# Reading a minibinder's interface with a MarR family regulator

Target, a MarR family winged helix-turn-helix transcriptional regulator from Hoylesella nanceiensis, possibly one domain of it: MTYEQLKLERQLCFRLYTASRLTTQTYEPFLKQLGITYTQYLVLLVLWEKDDQPINDIGKTLLLGINTISPLIKRMEAQGLVARHNSDKDKRQQLVYLTPKGKEMKEKAAKIPGYM

Starting design, a 68-residue minibinder: GKLTEEERKERYDKAIDKMIENNDKAEKYKDLTIEAHKKGDPKVDKYFRKAMFYLIEVLQIAEELLSQ

The site runs along the target's helical residues from Glu9 to Gln33 and includes a loop from Ile112 to Met116. The binder faces it with two helices. All structures and binding effects described here are predicted, not measured. Each candidate mutates the best design so far and is compared with it.

## 1. Alanine 62 to glycine

What happens when alanine 62, in the binder's second helix, becomes glycine?

Prediction: The score is essentially level, and the starting design stays. Ala62 only grazes target Leu12 and Leu16, and glycine makes no lasting contact, so the methyl group seems to contribute little.

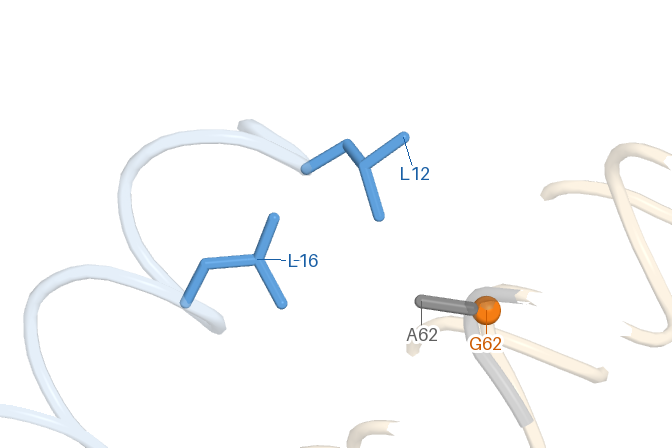
Alanine 62 to glycine near target Leu12 and Leu16, with the old side chain gray, the new one orange and target residues blue. In every panel, a dashed line is a polar contact in that particular model; the text goes by what most predictions agree on, which may be fewer bonds.

## 2. Arginine 49 to phenylalanine

How does the second helix take arginine 49 to phenylalanine?

Prediction: Predicted affinity holds steady, and the mutation is not kept. Arginine lies against target Tyr115, whereas the ring meets Pro113, Gly114 and Met116. Binder Phe48 loses target Gly114, so the gains and losses may cancel.

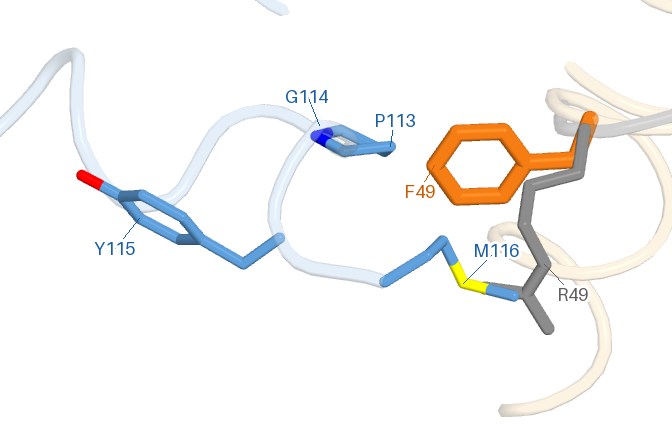
Arginine 49 to phenylalanine beside target Pro113, Gly114, Tyr115 and Met116.

## 3. Phenylalanine 48 to tyrosine

One position earlier, what comes of phenylalanine 48 to tyrosine?

Prediction: The candidate is far inferior by the score and is dropped. Phe48 nestles among target Thr26, Tyr27, Phe30, Pro113 and Gly114, but with tyrosine the complex cannot be placed reliably. This largely nonpolar pocket probably lacks room or a partner for the hydroxyl.

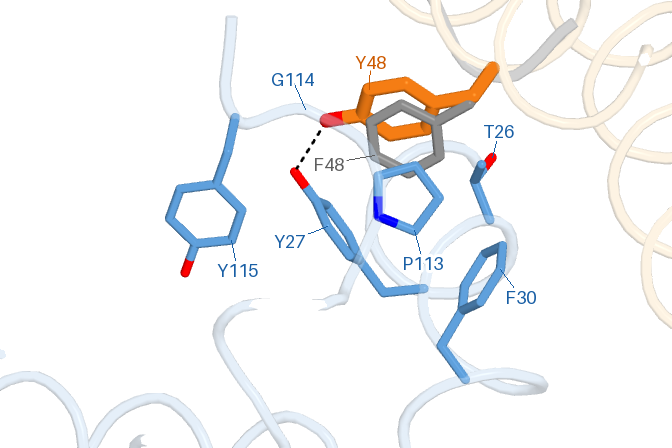
Phenylalanine 48 to tyrosine among target Thr26, Tyr27, Phe30, Pro113, Gly114 and Tyr115.

## 4. Isoleucine 20 to glutamine, asparagine 23 to valine

In the first helix, what follows from isoleucine 20 to glutamine with asparagine 23 to valine?

Prediction: The pair roughly ties in silico and is not kept. Position 20 trades packing against target Arg15 for a hydrogen bond to it. Position 23 loses its own bond to Arg15 and only brushes target Thr18. One bond may stand in for the other.

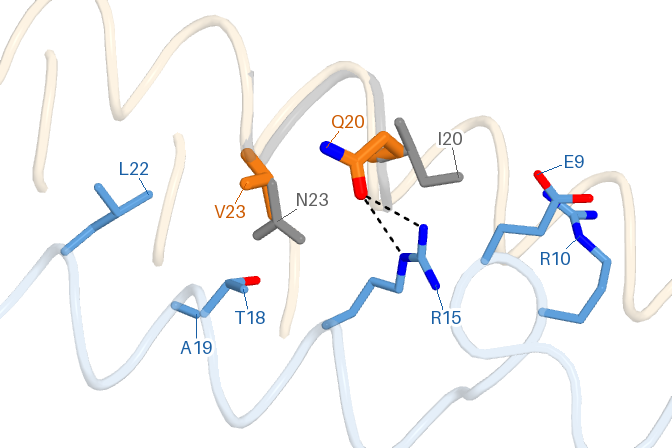
Isoleucine 20 to glutamine and asparagine 23 to valine near target Arg15, Thr18 and Leu22.

## 5. Isoleucine 16 to valine, alanine 51 to tyrosine

What about one mutation per helix, isoleucine 16 to valine and alanine 51 to tyrosine?

Prediction: This candidate comes out far behind and is discarded. Ile16 rests on target Arg10 and Leu12, and Ala51 skims target Thr26. The mutant yields no trustworthy binding arrangement. Shortening the first or crowding the second could be responsible.

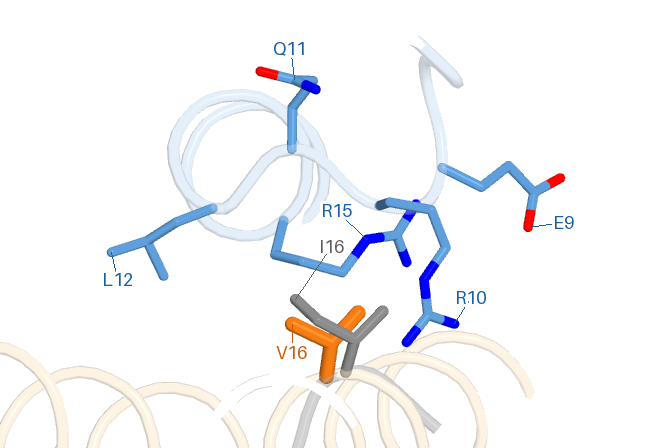
Isoleucine 16 to valine near target Arg10, Leu12 and Arg15.

## 6. Glutamate 27 to proline

Midway along the first helix, what does glutamate 27 to proline do?

Prediction: Predicted affinity falls, so glutamate stays. Both residues touch target Leu22, but binder Lys30 loses its hydrogen bond to target Gln25. Proline lacks a backbone amide hydrogen and may distort the helix.

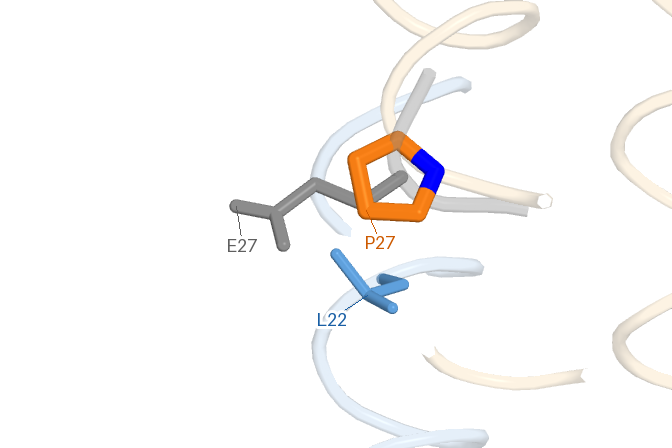
Glutamate 27 to proline beside target Leu22.

## 7. Isoleucine 16 to serine

How does isoleucine 16 to serine fare in the first helix?

Prediction: It underperforms in silico and is set aside. Isoleucine covers target Arg10 and Leu12, while serine hardly reaches Glu9 and Arg10. Binder Asn23 also shifts its hydrogen bond from target Arg15 to Thr18. A larger nonpolar side chain seems to suit position 16.

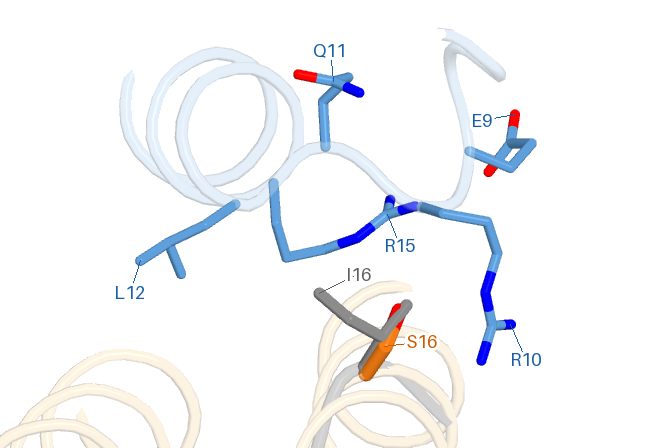
Isoleucine 16 to serine near target Glu9, Arg10 and Leu12.

## 8. Lysine 50 to arginine

In the second helix, what is the effect of lysine 50 to arginine?

Prediction: The score scarcely moves, and lysine stays. Neither residue keeps contact with the target, and both carry a positive charge.

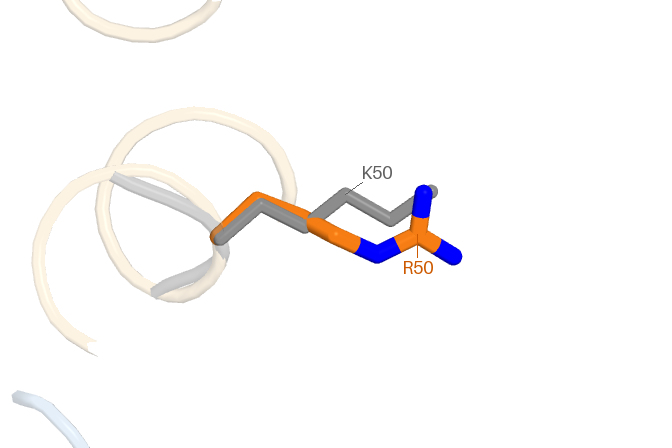
Lysine 50 to arginine, with no target residue close enough to draw.

## 9. Threonine 33 to serine, arginine 49 to methionine

What results from threonine 33 to serine in the first helix with arginine 49 to methionine in the second?

Prediction: The pair is inferior by the score and is dropped. Threonine presses on target Thr26 and Phe30, but serine only grazes Phe30. Position 49 moves from target Tyr115 to Gly114, and binder Lys30 loses its bond to target Gln25. Since position 49 tolerates phenylalanine, threonine's missing methyl is a plausible cause, though it is not isolated.

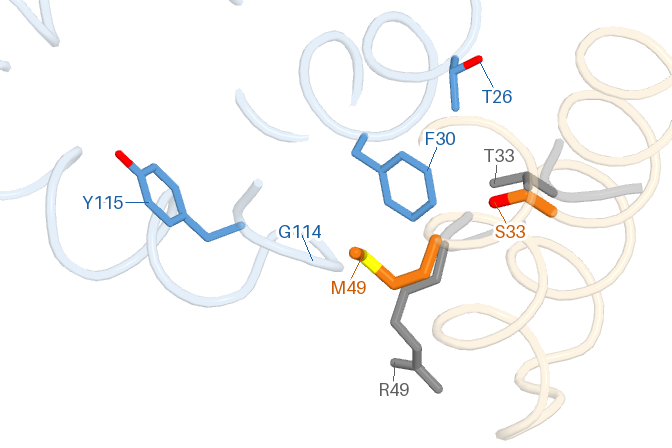
Threonine 33 to serine and arginine 49 to methionine near target Thr26, Phe30, Gly114 and Tyr115.

## 10. Leucine 59 to valine

Farther along the second helix, what does leucine 59 to valine bring?

Prediction: Predicted affinity rises, making this the best design so far. Leucine and the shorter valine both make only glancing contact with target Leu16, so the contacts do not explain the gain.

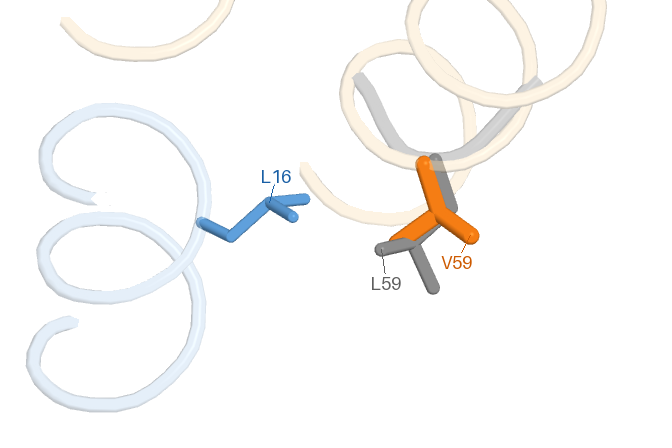
Leucine 59 to valine near target Leu16.

## 11. Asparagine 23 to serine, histidine 37 to phenylalanine

How does the first helix respond to asparagine 23 to serine with histidine 37 to phenylalanine?

Prediction: The candidate outperforms in silico, and both mutations join Val59. Serine gives up the hydrogen bond to target Arg15. Phenylalanine keeps histidine's contacts with target Pro29 and Phe30 and lies against Gln33 instead of hydrogen bonding to it. Elsewhere, binder Phe48 gains target Ile112, and binder Leu65 gains target Leu12 as binder Ile16 loses it. A nonpolar ring plausibly suits the proline and aromatic patch, but neither mutation can be credited alone.

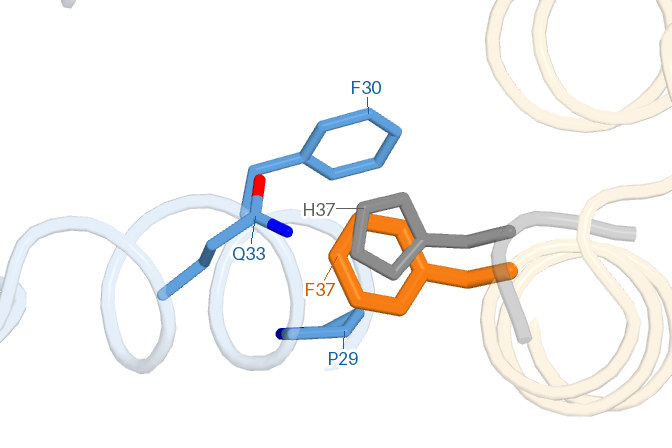
Histidine 37 to phenylalanine beside target Pro29, Phe30 and Gln33.

## 12. Methionine 19 to alanine, glutamate 27 to lysine

In the same helix, what comes of methionine 19 to alanine with glutamate 27 to lysine?

Prediction: The pair comes out behind, and neither is kept. Methionine spans target Leu12 and Arg15, while alanine reaches only Arg15. Lysine preserves the contact with target Leu22 but reverses the charge. Either the lost packing or the new charge could matter.

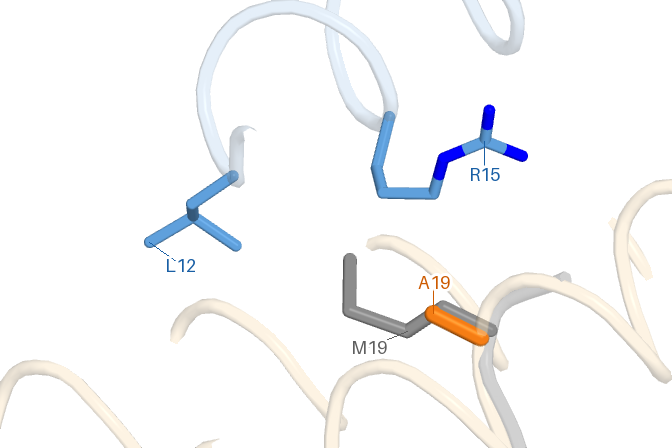
Methionine 19 to alanine near target Leu12 and Arg15.

## 13. Aspartate 17 to proline

What does aspartate 17 to proline do to the first helix?

Prediction: Predicted affinity falls sharply, and aspartate stays. Its salt bridge with target Arg10 disappears, as does binder Asp13's backbone hydrogen bond to that arginine. Proline removes a complementary charge and probably strains the helix too.

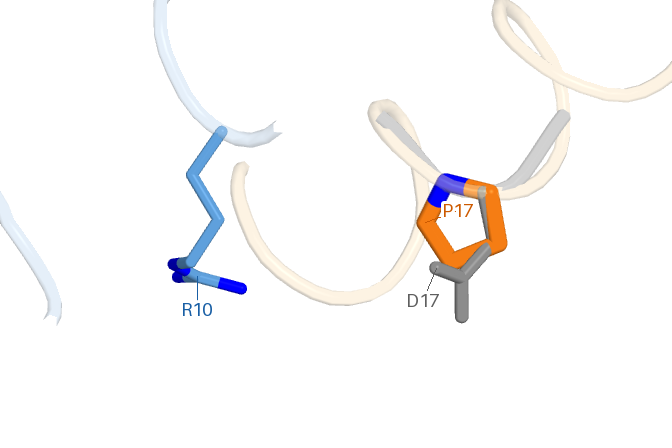
Aspartate 17 to proline beside target Arg10.

## 14. Isoleucine 20 to histidine, valine 44 to isoleucine

What follows from isoleucine 20 to histidine in the first helix with valine 44 to isoleucine in the second?

Prediction: The candidate underperforms badly in silico and is discarded. Histidine still lies against target Arg15, and Ile44 firms up a faint contact with target Phe30. However, binder Asp13 loses its backbone bond to target Arg10, binder Phe48 loses target Ile112, and binder Leu65 loses target Leu12. The added bulk may shift the binder, though which mutation does so is unclear.

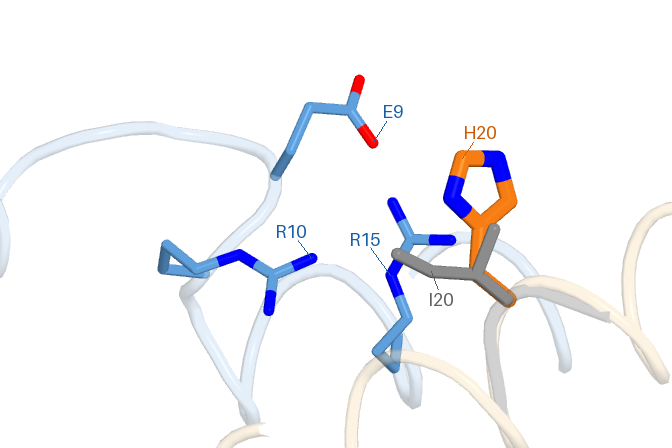
Isoleucine 20 to histidine near target Glu9, Arg10 and Arg15.

## 15. Isoleucine 56 to threonine

How does isoleucine 56 to threonine fare in the second helix?

Prediction: It is superior by the score and becomes the best design so far. Neither residue touches the target consistently, so contacts offer no explanation. A more polar side chain may suit the binder itself here.

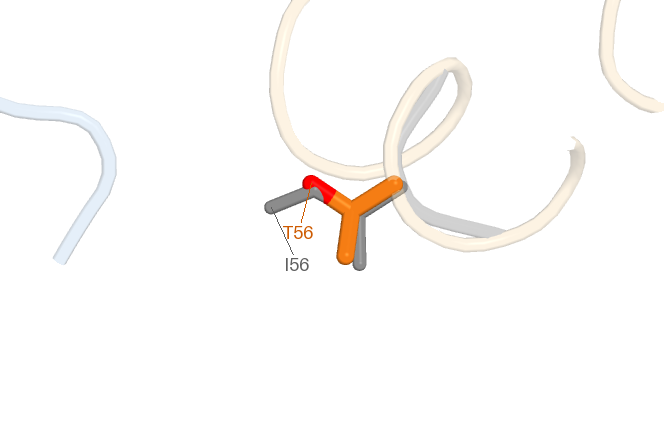
Isoleucine 56 to threonine, with no target residue close enough to draw.

## 16. Lysine 30 to aspartate

In the first helix, what is the effect of lysine 30 to aspartate?

Prediction: The candidate comes out far behind, so lysine stays. Both residues lie against target Gln25 and Thr26, but aspartate replaces the hydrogen bond to Gln25 with bonds to Thr26, including its backbone. Binder Thr33 also loses target Phe30. The new bonds apparently cannot make up for lysine's reach or charge.

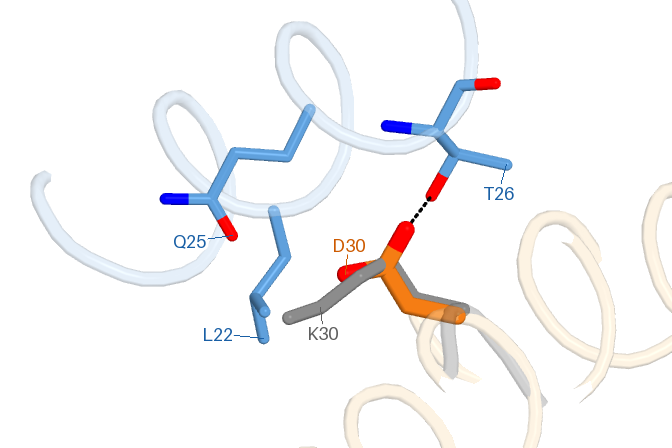
Lysine 30 to aspartate near target Leu22, Gln25 and Thr26.

## What this target wants

The best design overall is candidate 15, whose predicted affinity is far above the start's and whose interface is modelled with confidence. It carries asparagine 23 to serine, histidine 37 to phenylalanine, isoleucine 56 to threonine and leucine 59 to valine.

Final design: GKLTEEERKERYDKAIDKMIENSDKAEKYKDLTIEAFKKGDPKVDKYFRKAMFYLTEVVQIAEELLSQ

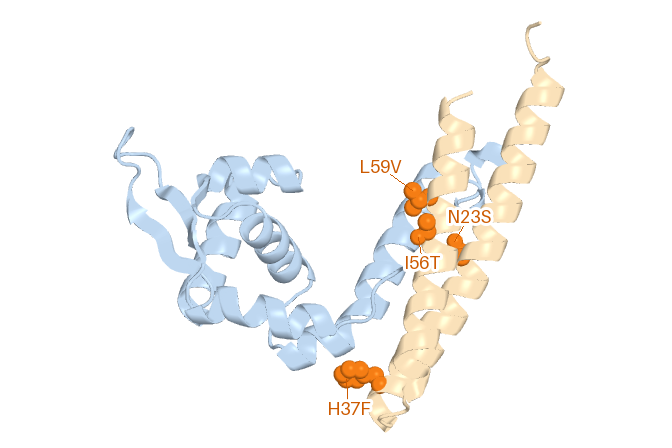
The final complex, with the target pale blue, the binder pale orange and side chains that differ from the start as orange spheres.

At one end of the site, the predictions favor binder Asp13 and Asp17 pairing with target Arg10, while nonpolar Ile16 and Met19 cover the area around target Arg10, Leu12 and Arg15. In the middle, they favor the long, positive Lys30 reaching target Gln25. Binder Met52 and Leu55 pack around target Thr23, though neither is varied here.

At the other end, they favor Phe48, Thr33 and Phe37 around target Phe30, with the evidence for the last two coming from paired mutations. Smaller side chains at binder positions 56 and 59 help for reasons the contacts do not reveal.

The predictions argue against a hydroxyl on the ring at binder position 48, serine at 16, aspartate at 30, and proline at 17 or 27 within the first helix.